Designing a minibinder against a Reichenbachiella protein

The target is a galactosyltransferase C-terminal domain-containing protein from Reichenbachiella.

Target sequence: MFFFKKKKALDKSPLLKDPEIKRKVSFCISHKNRFEQLSKTLEVNLKDNLDLRDQIEFILTDFNDDETIKNWIFDNFKSYLEDGYLKYFHSPDMPKFHMSAAKNACHNMGQGAILVSLDCDNYTGKNGGQFVLDNFESHAQNIVLWQFSKIKRDGSHGRISVTRDVYHQLGGYNESFHEMGYQDDDFMKRAMALGAKQVKRKDPDYNKTIPNDKYEPVNMSYEKMRDANKAVSNKNIKAKQLHANQGKYLVNNFYQLNTQGELVKTDKPKVNP

Starting binder: MLSERVRGKTVVGVIQDDDFILEDADGNEERLDLDDPENDIDLEDVFEVKEQVAGMDDAEIGRYLLAFAEAYDARQ

Here is the predicted structure of the unmutated complex.
Amino acid sequence: MFFFKKKKALDKSPLLKDPEIKRKVSFCISHKNRFEQLSKTLEVNLKDNLDLRDQIEFILTDFNDDETIKNWIFDNFKSYLEDGYLKYFHSPDMPKFHMSAAKNACHNMGQGAILVSLDCDNYTGKNGGQFVLDNFESHAQNIVLWQFSKIKRDGSHGRISVTRDVYHQLGGYNESFHEMGYQDDDFMKRAMALGAKQVKRKDPDYNKTIPNDKYEPVNMSYEKMRDANKAVSNKNIKAKQLHANQGKYLVNNFYQLNTQGELVKTDKPKVNP
Amino acid sequence: MLSERVRGKTVVGVIQDDDFILEDADGNEERLDLDDPENDIDLEDVFEVKEQVAGMDDAEIGRYLLAFAEAYDARQ
């Protein structure tokens, strides 16, 4: 039987109506060696979403081993830490950057009904979190939301959102992949295979990247990784193996910045299937 | 127009049933990867192509791909 013709629609997530969930949207930001970009975008994104401050959280997971980002967060954004609008985590577990593992490390700390992948060099736009929430609320079935600013690739194409229950049903981004390439495509394809509707939004008001003429182009090593990852993705989806990682993640040690400026060892939140 | 990229060309390579190497009359090759976000093809349509071209030879794929591209353009 061919995969696509028998797909059942995935019901709208009950998490969207769960009264125990205080913050409905988690913006999940992973960081390694991107402070120039993060220093431009984080405060703008935090300010652009203040109308829904009580319904949004920003999760920043930092893989740098020095305290530059931690100190910058504490010195400049302490009030956002105090009410949980911003949360900062450090992990020493990623000496070499791995895109799937980085996204999972951050998503796994998110407690919102909806998890949004937010790159360090991207702006949400004014009320970008409300835009995400509106898209999930306006559809009768569960969705995977893909936001970008234009068709031509410009660094805006990593903005993918799913409900947290779908994220965990998928097991996250596939960490068996090589370090970069195809992890976003695979994630969306697996979400659709579960029965989520893909919703595409080309809207530069709610997704904009920092202009950077030197953004690294595809090279031979990257293309080899992408093609290898694509082959694994196709094999897994054809076999209906949609749950990745089996609960085993590369990043396991998290230290949360508290309101006293200290990094405190923190357990991963419990996974709700 | 997706059909303009396919029309008059020969399929000379297929990768993973959704990534095609097309050769024009002058022998120039172009890679058409339906998964490439810049092609803006809905993933449901990419899944349909993969299902249909599996097991076809290159000539069959060329005919199918042109028909697919024309139908896709008509829906845009």

All structures and binding outcomes here are computational predictions, and none has been measured.

1. Q: Would the binder changes Asp18→Asn/Glu44→Asp/Glu48→His disrupt binding to the target?

A: Yes, binding is predicted to weaken. In the starting binder, loop residue Asp18 forms a salt bridge with target Lys230, while in helix 2 Glu44 rests against target Phe4 and Glu48 grazes target Lys5. The new design cannot be placed reliably on the target. Neutral Asn cannot keep a salt bridge, which may contribute. The starting binder remains the working design.

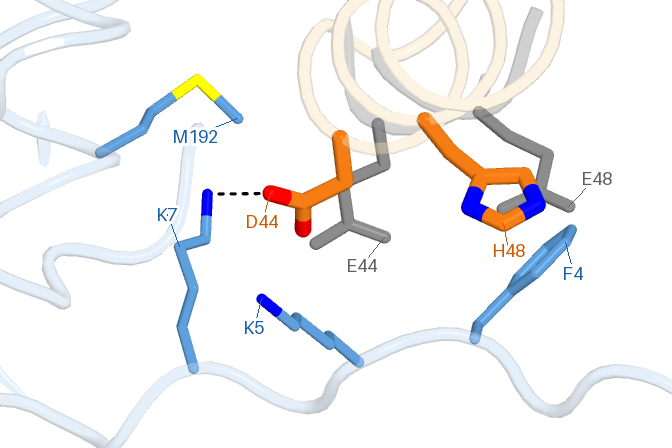
Glu44→Asp/Glu48→His near target Phe4, Lys5, Lys7 and Met192, with old side chains gray, new ones orange and target residues blue. Throughout, dashed lines are the polar contacts of just the one model drawn; the text counts only contacts that most of the models share.

2. Q: Is this binder improved by Asp35→Ser/Glu38→Pro/Asp42→Ile?

A: It appears not; predicted binding worsens. These changes remove loop carboxylates from a basic stretch of the target. Asp35 pairs with target Lys189 and Lys230 and hydrogen-bonds to Tyr182, Glu38 lies against target Lys152 and Arg153, and Asp42 pairs with target Lys200. The new contacts are uncertain, but lost charge complementarity is a plausible cause.

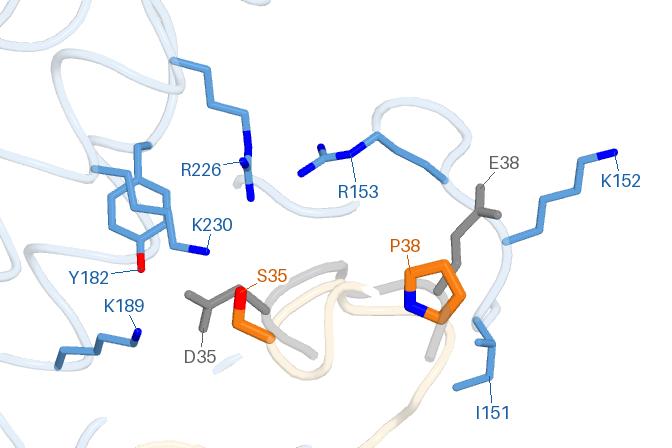
Asp35→Ser/Glu38→Pro, overlaid on the earlier pose, near target Arg153, Tyr182, Lys189 and Lys230.

3. Q: Does the binder bind the target better with Pro37→Val/Ile41→Tyr?

A: No, it is expected to bind worse. In the binder's loop, Pro37 sits against target Trp146 and Ile41 just reaches target Lys200. No dependable pose emerges for the new design. Proline restricts the backbone, so replacing it may loosen the loop, although the bulkier Tyr41 could also be responsible.

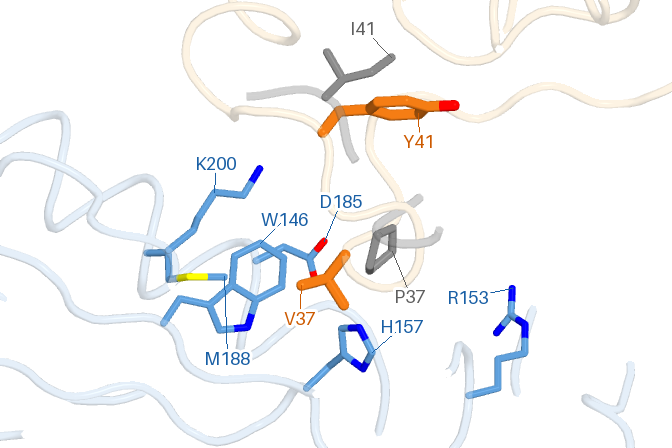
Pro37→Val/Ile41→Tyr near target Trp146, Arg153 and Lys200.

4. Q: Does Glu38→Ala/Glu51→Arg undermine what the working design already does well?

A: Yes, the prediction is for weaker binding. Binder Glu38 hydrogen-bonds to the backbone of target Arg153, and Glu51, in helix 2, leans on target Phe2. Ala offers little side chain to lay against the target, and Arg reverses a charge near its lysine-rich N-terminus. Either might matter, but the new pose is too uncertain to tell.

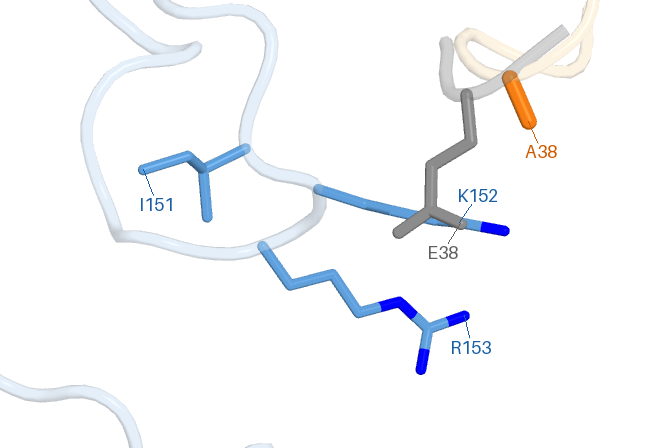
Glu38→Ala beside target Ile151, Lys152 and Arg153.

5. Q: What is the impact of Pro37→Glu/Glu38→Asp on this binder's binding strength?

A: Predicted binding strength decreases. The binder gives up the proline ring that meets target Trp146 and shortens the side chain that reaches target Lys152 and Arg153, leaving no trustworthy pose. The loop becomes more acidic without benefit, which suggests that shape and reach matter alongside charge. The working design is still the starting binder.

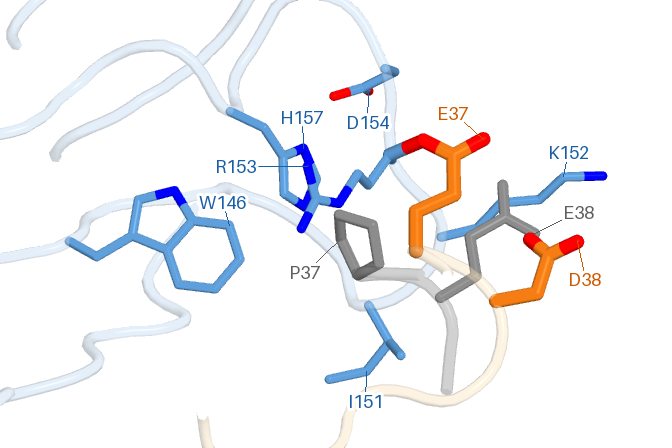
Pro37→Glu/Glu38→Asp near target Trp146, Lys152 and Arg153.

6. Q: Would Asp36→Arg/Leu43→Met disrupt binding to the target?

A: No, it enhances predicted binding. Binder Asp36 has no lasting contact, whereas Arg36 reaches from the loop to form a salt bridge with target Glu223 and lie against Arg226, despite the like charges of target Arg153 and Arg226. In helix 2, Met43 keeps leucine's packing against target Met188, Lys189 and Met192, though not Gln198. Elsewhere, binder Lys50 gains a hydrogen bond to target Asn234, and Glu38 loses its bond to the target backbone. The new salt bridge may help, but neither change is tested alone. Both enter the working design.

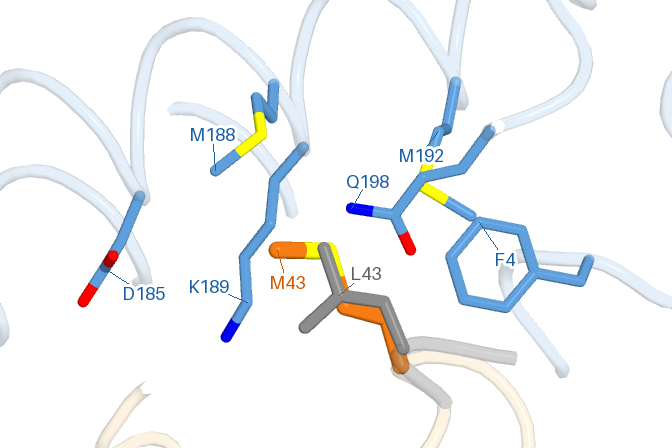
Leu43→Met among target Met188, Lys189, Met192 and Gln198.

7. Q: Is this binder improved by Asp18→Lys/Phe47→Val/Glu48→Lys?

A: It appears not; modelled binding worsens. Binder Lys18 puts a positive charge where Asp paired with target Lys230. In helix 2, Val47 is much smaller than the Phe that contacts target Phe3, Phe4 and Lys189, while Glu48 only brushes target Phe2. With no clear pose for the new design, repulsion and lost packing are both possible explanations.

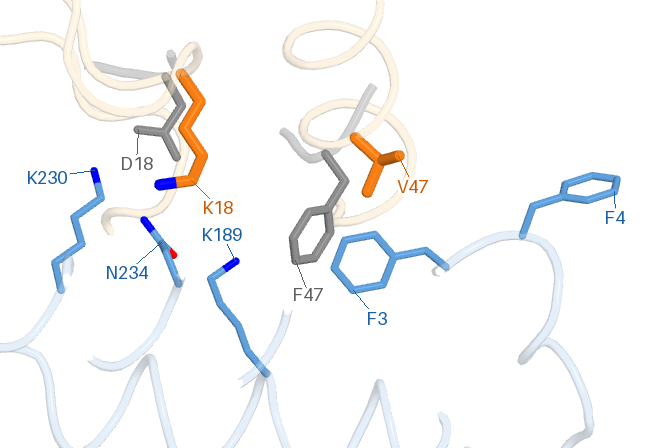
Phe47→Val/Asp18→Lys near target Phe3, Phe4, Lys189 and Lys230.

8. Q: Does the binder bind the target better with Gln16→Thr/Asn39→Tyr?

A: Yes, it is predicted to bind better. In binder strand 1, Thr16 keeps glutamine's hydrogen bond to target Asn234 but gives up its contacts with Lys230 and Ala231. Loop position 39 makes no consistent contact as either Asn or Tyr. The gains appear elsewhere: binder Asp18 pairs with target Lys189, Asp19 pairs with target Lys230, and Asp40 gains a backbone hydrogen bond with target Lys200. Perhaps the shorter, strand-favoring Thr lets nearby acids settle closer, though Tyr39 could also act indirectly. Both changes are carried forward.

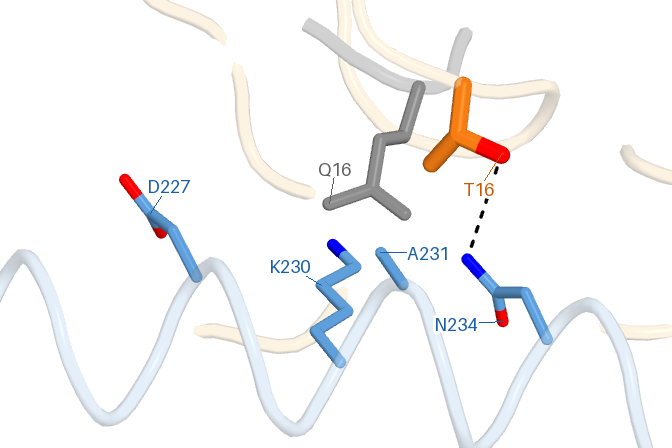
Gln16→Thr beside target Lys230, Ala231 and Asn234.

9. Q: Does Glu44→Arg/Glu51→Gln undermine what the working design already does well?

A: Yes, predicted binding falls sharply. In the binder's helix 2, Glu44 now rests on target Met192, and Glu51 on target Met1 and Phe4. Neither forms a salt bridge, yet replacing them leaves the pose unresolved. A less negative helix may suit this basic target poorly, but the contacts do not explain so large a loss.

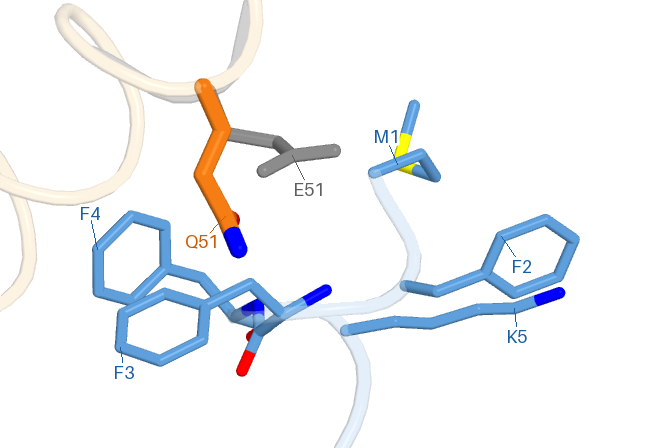
Glu51→Gln, overlaid on the earlier pose, beside target Met1, Phe2 and Phe4.

10. Q: How does Asp42→Glu/Phe47→Ile affect this binder's binding strength?

A: Computed binding strength decreases greatly. Binder Glu42 preserves the salt bridge to target Lys200. Ile47, however, only skims target Met192, where Phe nestled against Phe4, Lys189 and Met192. Backbone hydrogen bonds from binder Asp40 to target Lys200 and from Met43 to target Gln198 also disappear. A short, branched residue probably fills site 47 poorly, although the longer Glu42 may also displace the loop.

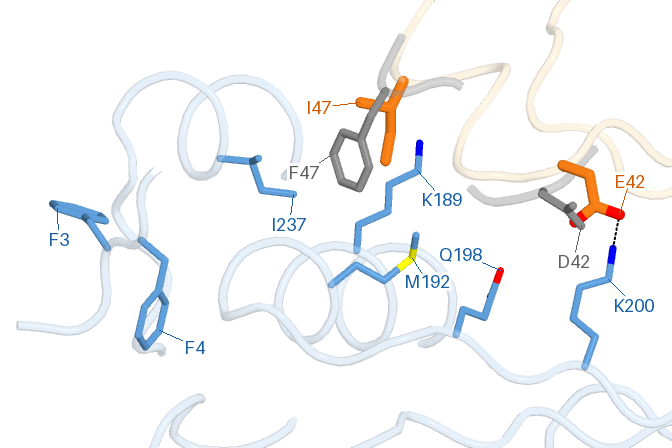
Phe47→Ile/Asp42→Glu near target Phe4, Lys189, Met192 and Lys200.

11. Q: Would Pro37→Phe/Glu44→Asp/Phe47→Tyr disrupt binding to the target?

A: Yes, severely, according to the prediction. Binder Phe37 adds contact with target Arg153 to the one proline now makes with His157. But Asp44 and Tyr47 hardly touch the target, giving up their predecessors' packing against its Met192, and binder Thr16 loses its hydrogen bond to target Asn234. The shorter acid and the added hydroxyl may both fit this largely nonpolar patch badly.

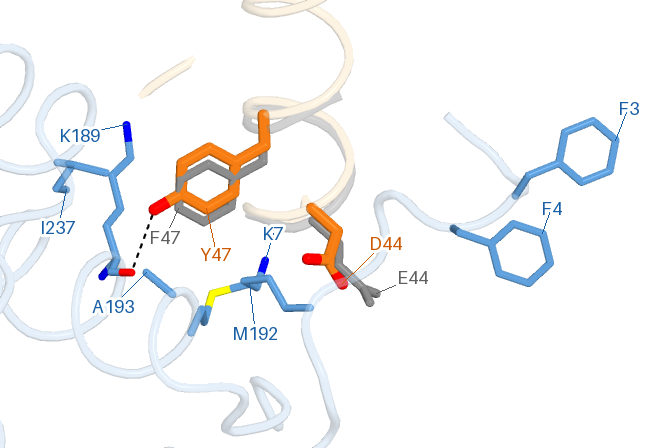
Phe47→Tyr/Glu44→Asp near target Phe4, Lys7, Lys189 and Met192.

12. Q: Is this binder improved by Asp35→Gln/Glu44→Phe/Glu51→Asp?

A: It appears not; predicted binding is far worse, with no reliable pose. Binder Gln35 can hydrogen-bond but lacks the charge that paired with target Lys189 and Lys230. The other changes alter the side chains lying against target Met192, Met1 and Phe4. As with Ser35 earlier, the missing carboxylate is a likely contributor.

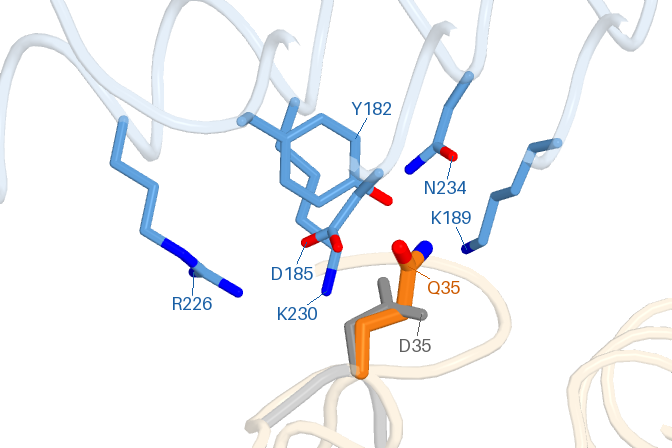
Asp35→Gln, overlaid on the earlier pose, near target Tyr182, Lys189 and Lys230.

13. Q: Does the binder bind the target better with Asp18→Glu/Arg31→Tyr?

A: No, it is expected to bind much worse. Binder Asp18 bridges target Lys189 and Lys230, and Arg31, in strand 3, pairs with target Asp227. Glu keeps the charge but lengthens the side chain, while Tyr cannot form a salt bridge. The new arrangement is uncertain, so either a misplaced acid or the lost pairing could be the cause.

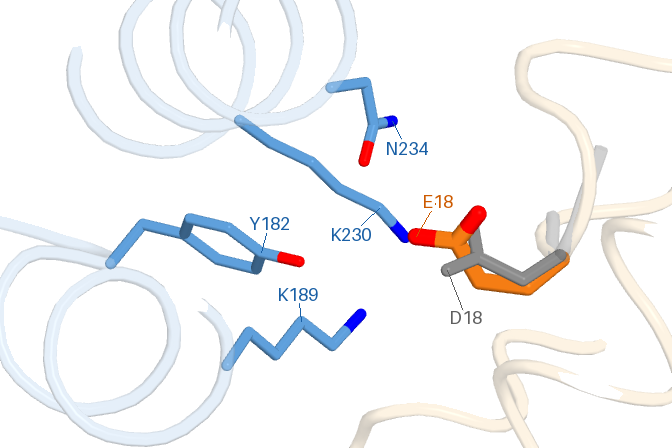
Asp18→Glu, overlaid on the earlier pose, near target Lys189, Lys230 and Asn234.

14. Q: Does Asp17→Asn/Asp35→His/Arg36→Leu undermine what the working design already does well?

A: Yes, modelled binding drops steeply. Each change removes a charged loop residue with a partner on the target: Asp17 pairs with Lys238, Asp35 with Lys189 and Lys230, and Arg36 with Glu223. The new design finds no convincing pose, plausibly because its largely neutral replacements cannot sustain this network.

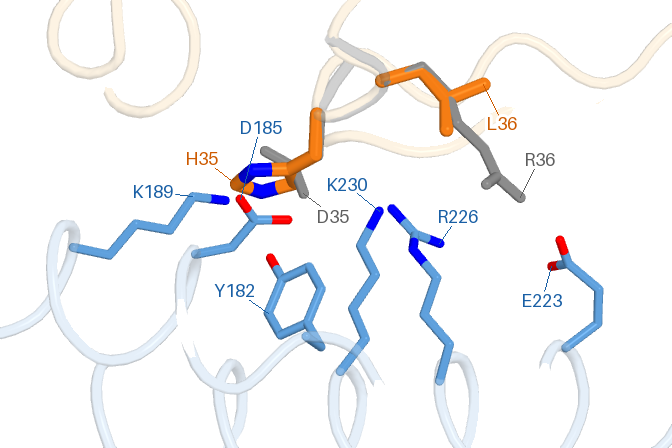
Asp35→His/Arg36→Leu, overlaid on the earlier pose, near target Lys189, Glu223, Arg226 and Lys230.

15. Q: What is the impact of Thr10→Arg/Phe47→Met/Lys50→Ala on this binder's binding strength?

A: Predicted binding strength increases greatly, and the pose shifts. Binder Met47 leaves target Phe4 and lies against Lys189, Met192 and Ala193, perhaps because a long, flexible chain can adapt where Val, Ile and Tyr could not. Ala50 loses lysine's hydrogen bond to target Asn234 but also removes a positive charge near target Lys189. Binder Asp18 now hydrogen-bonds to Asn234, and Thr16 settles against target Ala231 and Asn234, while Asp40 loses its links to target Lys200 and Lys202. Position 10, in strand 1, makes no stable contact before or after. No single change can be credited, and all are kept.

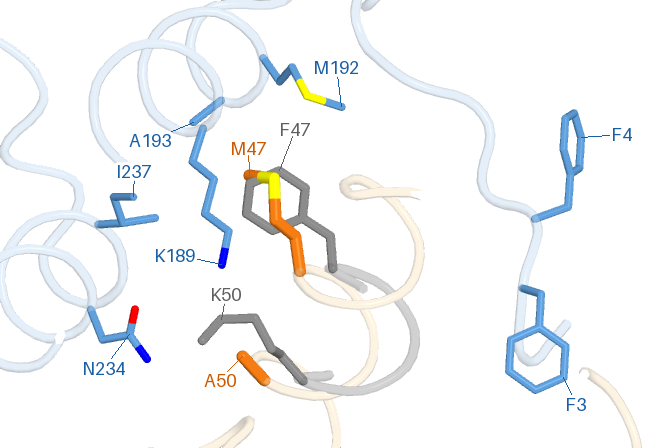
Phe47→Met/Lys50→Ala near target Lys189, Met192, Ala193 and Asn234.

The best design overall is design 15, which carries Thr10→Arg/Gln16→Thr/Asp36→Arg/Asn39→Tyr/Leu43→Met/Phe47→Met/Lys50→Ala. It has a confidently modelled interface and is predicted to bind far better than the starting binder.

Final binder: MLSERVRGKRVVGVITDDDFILEDADGNEERLDLDRPEYDIDMEDVMEVAEQVAGMDDAEIGRYLLAFAEAYDARQ

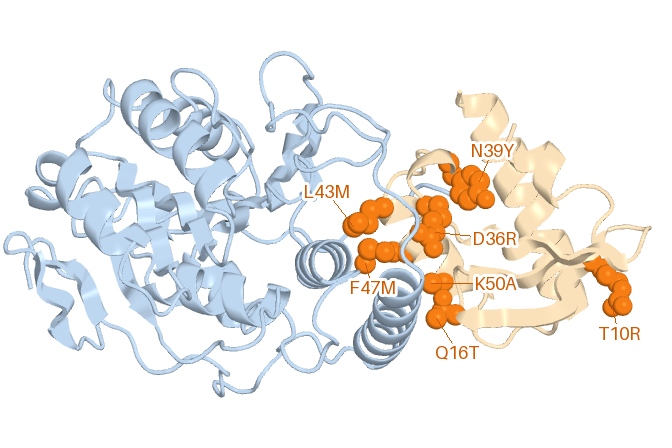
The whole final complex, with the target pale blue, the binder pale orange and side chains that differ from the start as orange spheres.

The predictions favor a binder that places acids precisely against the target's basic residues. Binder Asp18 and Asp35 meet target Lys189 and Lys230, supported by Asp19 and Asp33 at Lys230, Asp17 at Lys238 and Asp42 at Lys200. Positive charge fits where it has an acidic partner, as binder Arg31 has in target Asp227 and Arg36 in target Glu223.

They also favor flexible, nonpolar side chains at binder positions 43 and 47, covering the target's patch around Met188, Met192 and Ala193, and a small polar residue at 16 facing target Asn234. In the final pose, helix 3 adds binder Tyr64, Ala67, Phe68 and Arg75 against target Phe2 and Phe3, though no design varies them.

Because changes always come in groups, the cautions are provisional. The predictions argue against replacing binder Asp18, Asp35 or Pro37, against Val, Ile or Tyr at 47, and possibly against a positive charge at 50, near target Lys189. Every design that replaces binder Glu38, Glu44 or Glu51 also fares worse, so these are best retained even though their contacts do not fully explain why.